The target, the carbohydrate diacid regulator from Lactobacillaceae, has this sequence: MRLEPALGQSIVDRMMQAIPYNINIMNEHGYIIASGDKSRINTLHVGSLDSIKSGQTLPMLHSHGNHGQPGVNMPVKFKKKIIGVVGITGDPNTVTRLASLLKVATELLISQSYNNQMREKHKNRLNRFLYQWLEVTDDIKNHPDLVSEAAS

The starting design is a 94-residue minibinder: NRIEYYKRLYIRERRILKRFFRALLAALKGSSGSAPRDLRRRYRRILRKDDRIYRRIMRRLGVDDDDLDDFFDDLFDDDFDDFFDDDLDDFFDD

Modelled complex:
Amino acid sequence: MRLEPALGQSIVDRMMQAIPYNINIMNEHGYIIASGDKSRINTLHVGSLDSIKSGQTLPMLHSHGNHGQPGVNMPVKFKKKIIGVVGITGDPNTVTRLASLLKVATELLISQSYNNQMREKHKNRLNRFLYQWLEVTDDIKNHPDLVSEAAS
Amino acid sequence: NRIEYYKRLYIRERRILKRFFRALLAALKGSSGSAPRDLRRRYRRILRKDDRIYRRIMRRLGVDDDDLDDFFDDLFDDDFDDFFDDDLDDFFDD
Repeated sequence: MRLEPALGQSIVDRMMQAIPYNINIMNEHGYIIASGDKSRINTLHVGSLDSIKSGQTLPMLHSHGNHGQPGVNMPVKFKKKIIGVVGITGDPNTVTRLASLLKVATELLISQSYNNQMREKHKNRLNRFLYQWLEVTDDIKNHPDLVSEAAS
Repeated sequence: NRIEYYKRLYIRERRILKRFFRALLAALKGSSGSAPRDLRRRYRRILRKDDRIYRRIMRRLGVDDDDLDDFFDDLFDDDFDDFFDDDLDDFFDD
């Protein structure tokens, strides 16, 4: 499963209504696909590369200009695979607590979206072709890791 | 006045965390399964850790345990969300 920019931006917009910190979502290659600052979209986020590589939530203590601001970056996992990164801009000592909660919520929202689509697929037999025409089927049908991970 | 500084900082950060948690919980509307419970569990774990750290700092600054217990009881009661949905009060606290 891949984090789509439209889903990512929906998450960012919703969360930023509640907090005064910028949120970035990066793909598995470290490029921003959603942000509260739209000028950052499609730019490389240096701190997210470290988070992807280590699989860890990491602070970013120093500004790197347009390639990263101080904050915290967290890998986002689906079915034990890193599919992207979520970041909160701000003093790392302040936003680390929000980061942990944001990571959990983001992963739950992704799982919820996946489960809802699977439930709808089962209920809408006449719409099976349309569901497969939509991008979700490609993530589900041709992802053998999801099938083989069912035992865990 | 380090006691008052840490007290104000802790109150501010706790309010931000609660607002953020409630926004995330609302974003999970219509969720099936354990998603709201899992989010609530993580939020409570963060609160417990923050409370332990704050108690440790304040004890080093000379604040006694009775004043700390009163402080946390007031935070639990005086949160602006208490009137709408305080099921987040668990069976572990009085």

The site is mostly helical. Target M15, I19, L98, L101, L102, A105, L108 and L109 form a hydrophobic surface, bordered by polar R14, R97, S100 and Q112. The binder covers it with its first two helices and the loop between them.

All structures described here, and all gains, losses and ties in binding, come from computation rather than measurement. Each mutant is compared with the parent sequence, the best design up to that point. Edits are always to the binder.

## Mutant 1

L28→F is predicted to boost binding greatly. In the binder's loop, leucine rests against target L108 and L109. Phenylalanine keeps both and reaches A105, while binder A23 gains contact with target M15. The broader ring probably covers this hydrophobic patch more fully. F28 enters the parent sequence.

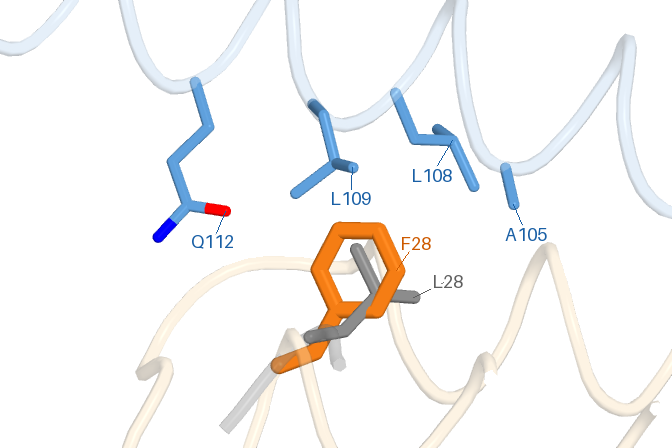
L28→F is shown with the old side chain gray, the new one orange, and target A105, L108, L109 and Q112 blue. In every panel, a dashed line is a polar contact in that particular model; a bond that most other predictions lack is treated as absent in the text.

## Mutant 2

K7→R/F20→L/F28→L/L75→D sharply diminishes predicted binding, leaving no reliable model of the complex. Binder K7 and L75 have no consistent target contact in the parent sequence, whereas F20 sits among target M15, I19, L98 and L102. Losing that ring along with F28 is a likely cause, though the edits cannot be separated.

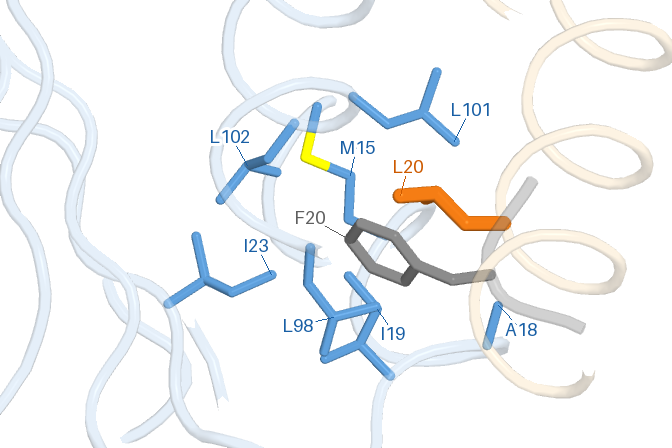
F20→L is shown among target M15, I19, L98, L102 and their neighbours.

## Mutant 3

E13→S is predicted to diminish binding. From helix 1, glutamate hydrogen-bonds to target T94 and forms a salt bridge with R97. Serine, short and uncharged, holds neither, which plausibly explains the loss.

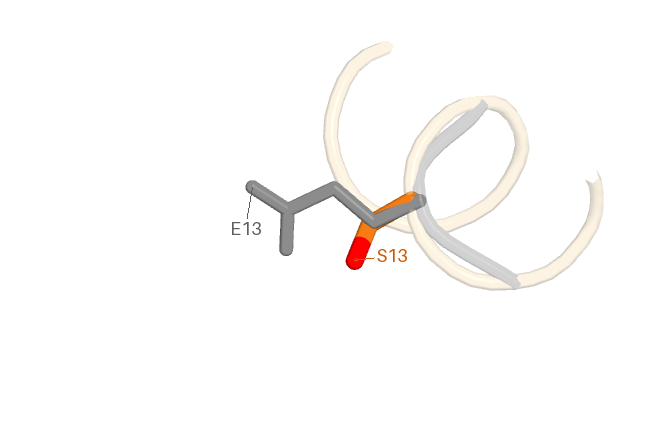
E13→S is shown with the old binder overlaid on the new pose and no target residue near enough to draw.

## Mutant 4

With D50→N, predicted binding diminishes steeply. Aspartate in helix 2 forms a salt bridge with target R97, and the mutant cannot be placed with confidence. Since asparagine is nearly the same size, the negative charge seems to be what matters.

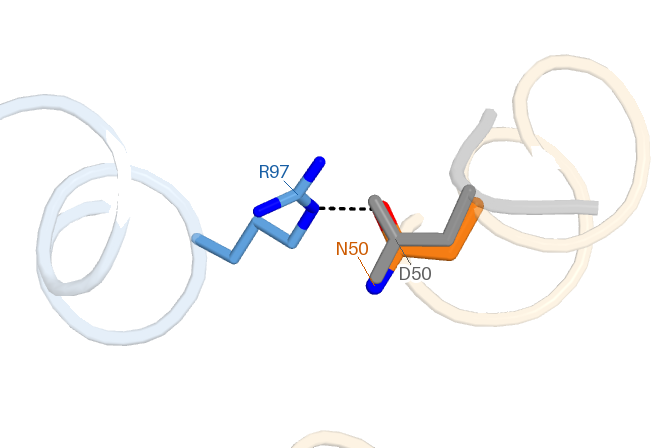
D50→N is shown beside target R97.

## Mutant 5

R19→I/A27→V/F28→D/S31→N is predicted to diminish binding severely, and its bound arrangement is uncertain. In the parent sequence, binder R19 hydrogen-bonds to the backbone of target A18, S31 bonds to target Q112, and A27 grazes target L109. Putting a charge in F28's hydrophobic patch looks costly, but disturbing those hydrogen bonds may also contribute.

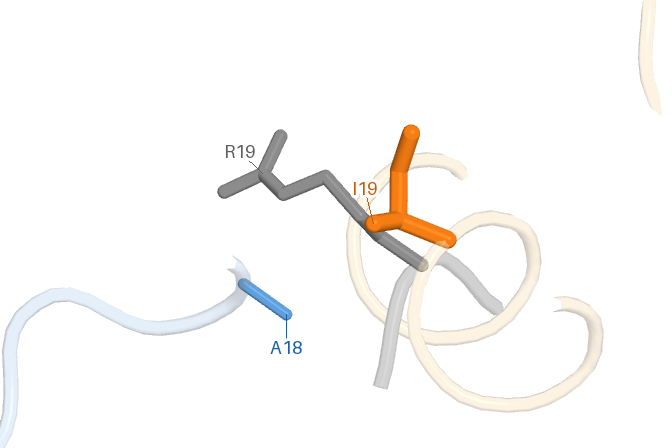
R19→I is overlaid on the earlier pose, next to target A18.

## Mutant 6

L24→F greatly diminishes computed binding. This helix 1 leucine nestles among target M15, L101, L102 and A105, and phenylalanine yields no dependable complex. The space is probably already full, leaving little room for a rigid ring.

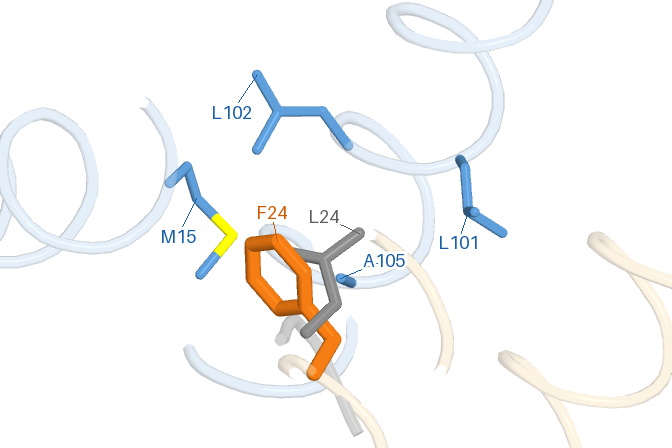
L24→F is overlaid on the earlier pose, among target M15, L101, L102 and A105.

## Mutant 7

Together, L17→M/F28→L/A35→E/R42→K are predicted to diminish binding strongly. Binder M17 adds contact with target L101, and E35 touches target L108 as alanine does. However, L28 gives up target A105, while K42 keeps target V104 but loses L101 and the hydrogen bond to S100. Binder E13 also loses its bond to target T94. These losses may add up, and no edit can be singled out.

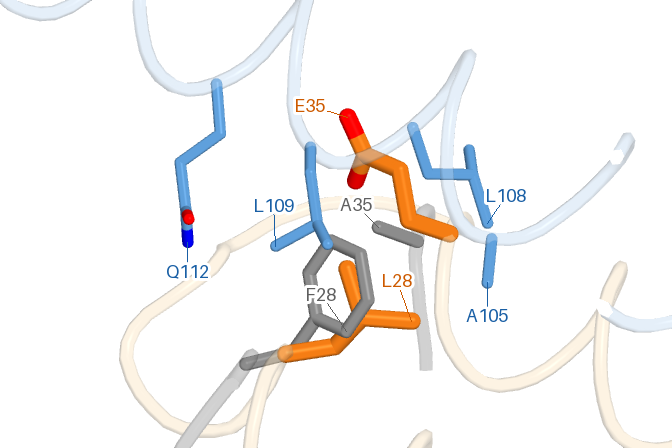
F28→L/A35→E is shown with target A105, L108, L109 and Q112.

## Mutant 8

L39→A is expected to diminish binding substantially. Leucine reaches from helix 2 to target L101 and A105, and with alanine the binder's placement becomes unreliable. A lone methyl group probably leaves a gap in the hydrophobic interface.

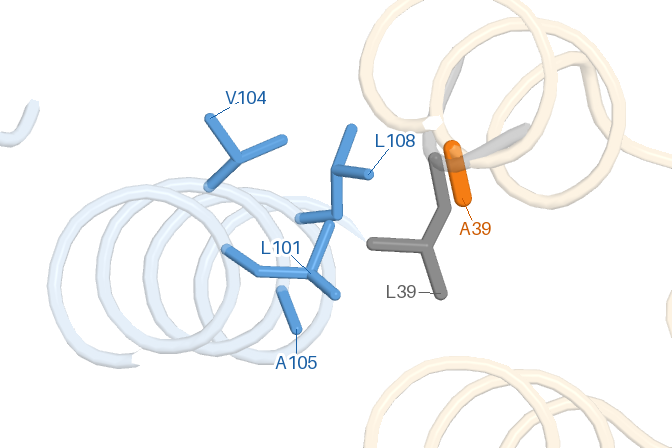
L39→A is overlaid on the earlier pose, near target L101, V104, A105 and L108.

## Mutant 9

Predicted binding is much diminished by L17→W. The helix 1 leucine lies against target R97 and L98, while the mutant has no trustworthy bound structure. Tryptophan may simply be too bulky for this spot.

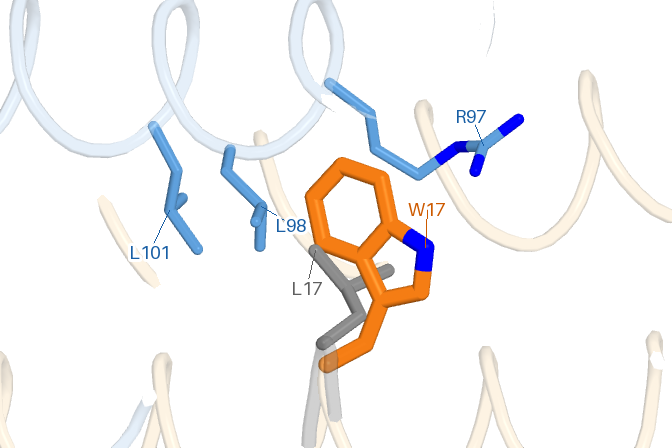
L17→W is overlaid on the earlier pose, beside target R97, L98 and L101.

## Mutant 10

R42→D is predicted to diminish binding sharply. Arginine in helix 2 lies along target L101 and V104 and hydrogen-bonds to S100. Aspartate gives no convincing complex, presumably because it lacks that reach and brings a charge close to nonpolar surface.

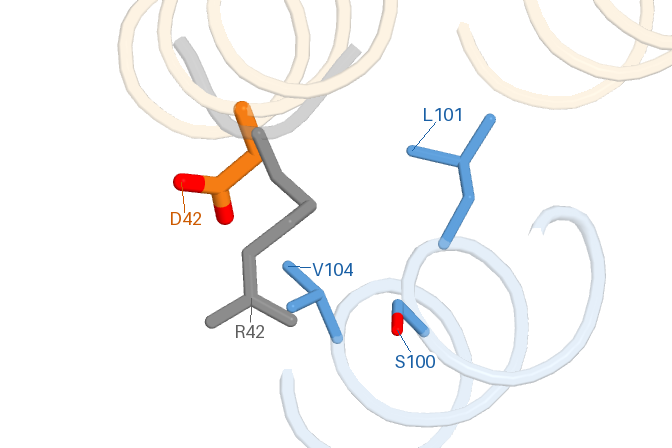
R42→D is shown with target S100, L101 and V104.

## Mutant 11

For I16→M/F20→L/L24→K/F28→L, modelled binding diminishes greatly, and the new contacts cannot be established. The original residues form a hydrophobic stripe, from binder I16 on target L98 to binder F28 on target L109. Burying lysine at position 24 is probably expensive, although its effect is not isolated.

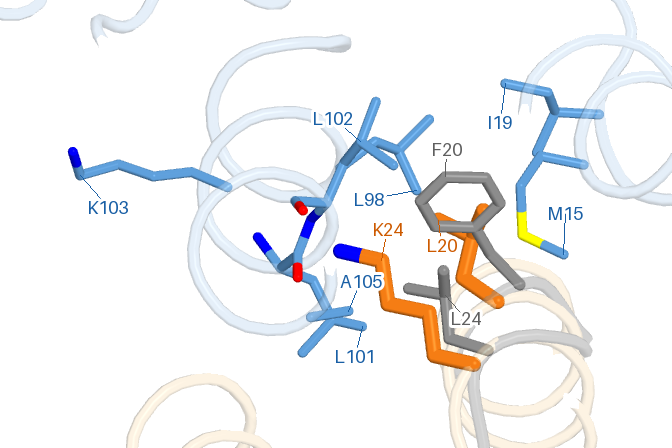
F20→L/L24→K is overlaid on the earlier pose, with target residues including M15, I19, L98, L101 and L102.

## Mutant 12

I46→V is predicted to diminish binding. Isoleucine in helix 2 contacts target R97 and L101, but valine, one carbon smaller, only brushes R97. Binder F20 takes over from F21 on target L101, binder A23 leaves target M15, and binder E13 loses its hydrogen bond to target T94. A small loss of bulk thus appears to unsettle the neighbouring helix too.

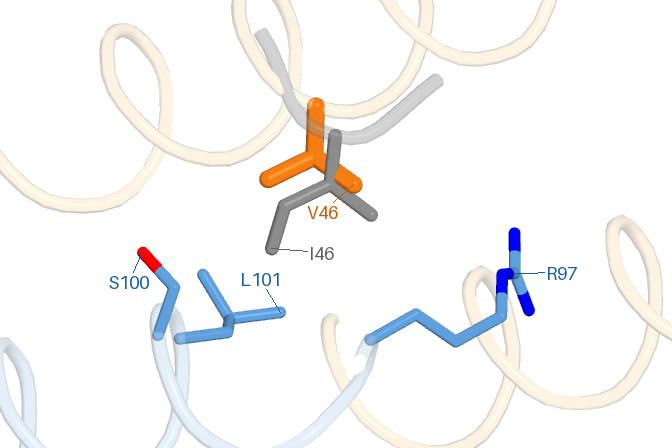
I46→V is shown near target R97, S100 and L101.

## Mutant 13

At the same position, I46→N diminishes predicted binding severely, with no clear docking arrangement. Small, polar asparagine is probably a poor partner for target L101 and the hydrocarbon stem of R97. Taken with valine, it suggests a need for nonpolar bulk here.

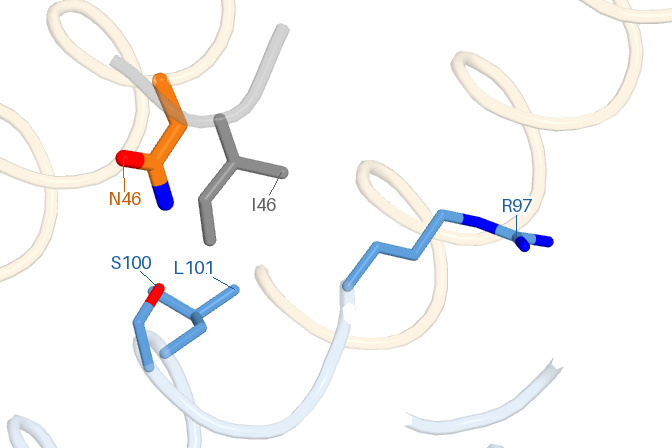
I46→N is shown near target R97, S100 and L101.

## Mutant 14

D38→T is predicted to boost binding. Both side chains touch target L108 from helix 2, so the contacts do not explain the gain. Removing a charge beside that leucine may help. T38 joins F28 in the parent sequence.

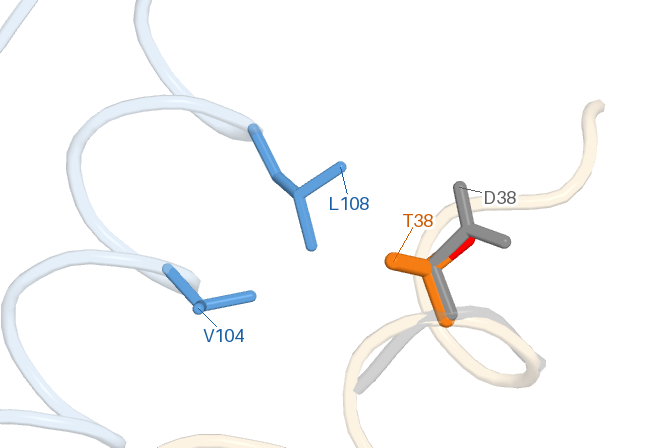
D38→T is shown with target V104 and L108.

## Mutant 15

A27→L/K29→P/S32→D/I46→W boosts predicted binding. At the end of helix 1, L27 rests on target R14 and L109, where alanine only skims L109. Binder W46 keeps target R97, trades L101 for T96 and S100, and hydrogen-bonds to S100. Loop positions 29 and 32 make no lasting target contact before or after.

Elsewhere, binder A26 gains a backbone hydrogen bond to target R14 and binder L39 reaches target V104, while binder S31 loses its bond to target Q112. The larger side chains at 27 and 46 are plausible contributors, but neither is tested alone. All four edits pass into the parent sequence.

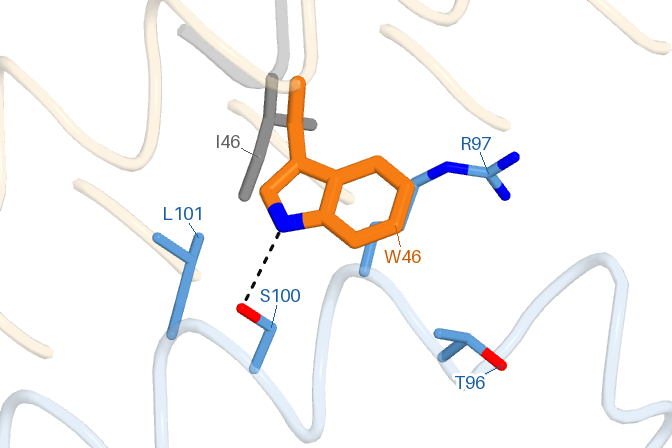
I46→W is shown with target T96, R97, S100 and L101.

## Mutant 16

E13→S, made in this new parent sequence, leaves predicted binding essentially unchanged. The hydrogen bond to target T94 and salt bridge to R97 disappear again, with serine just grazing R97. The recent edits may make these bonds more dispensable than in mutant 3. The parent sequence keeps E13.

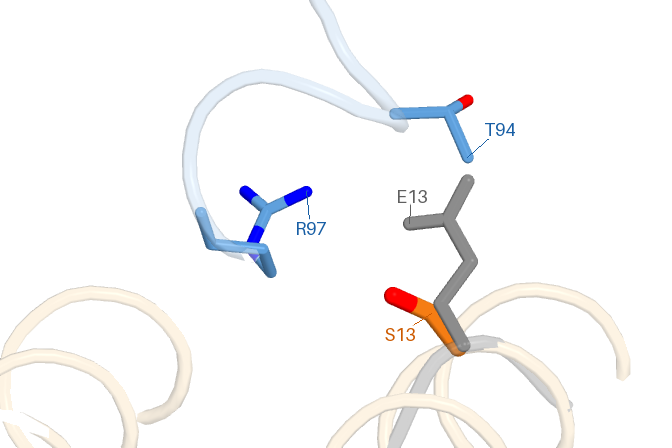
E13→S is shown beside target T94 and R97.

## Mutant 17

L17→D is predicted to diminish binding greatly. Aspartate keeps leucine's contact with target R97 and even adds a salt bridge. Yet binder E13 loses its hydrogen bond to target T94, and binder I16 and R19 lose their packing against target L98 and A18, respectively. The new charge pair apparently cannot repay these losses and the cost of stripping water from aspartate.

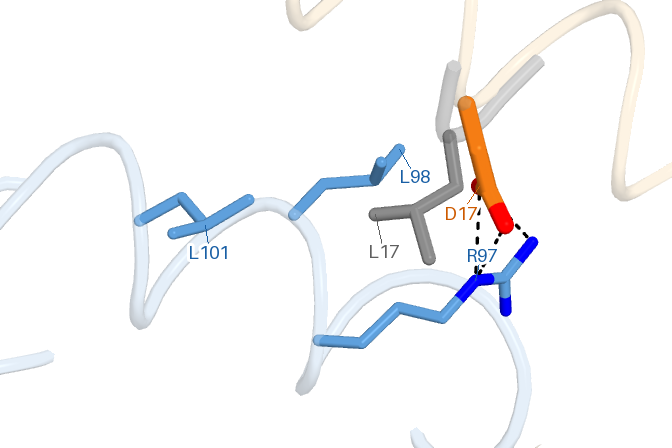
L17→D is shown with target R97, L98 and L101.

## What this target wants

The best design is mutant 15, which carries A27→L/L28→F/K29→P/S32→D/D38→T/I46→W and is predicted to bind far better than the start: NRIEYYKRLYIRERRILKRFFRALLALFPGSDGSAPRTLRRRYRRWLRKDDRIYRRIMRRLGVDDDDLDDFFDDLFDDDFDDFFDDDLDDFFDD

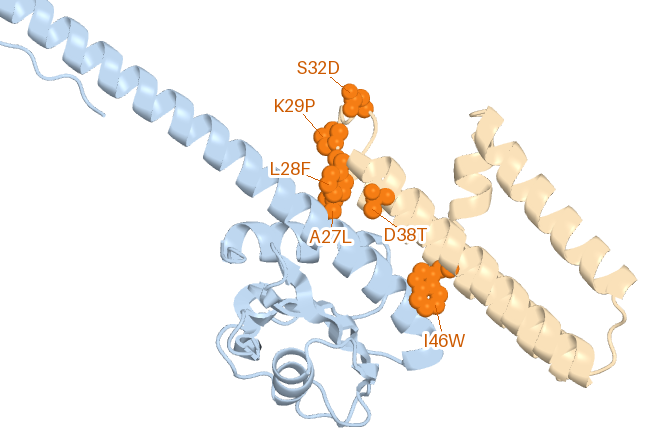
The final complex is shown with the target pale blue, the binder pale orange, and side chains that differ from the start as orange spheres.

The predictions favor a closely fitted hydrophobic core, with binder F20, L24 and L39 covering the surface around target M15, L102 and A105. Leucine suits binder position 17, and phenylalanine at 28 and threonine at 38 suit the patch around target L108. Position 46 favors a large, mostly nonpolar side chain, although W46 and L27 are supported only as part of a group.

At the rim, the predictions favor binder D50 paired with target R97 and binder R42 reaching target S100, while the value of binder E13 depends on the surrounding sequence. They argue against large rings at binder positions 17 and 24, smaller side chains at 39 and 46, neutralizing D50, reversing the charge of R42, and placing charges on the hydrophobic face, even where a salt bridge can form.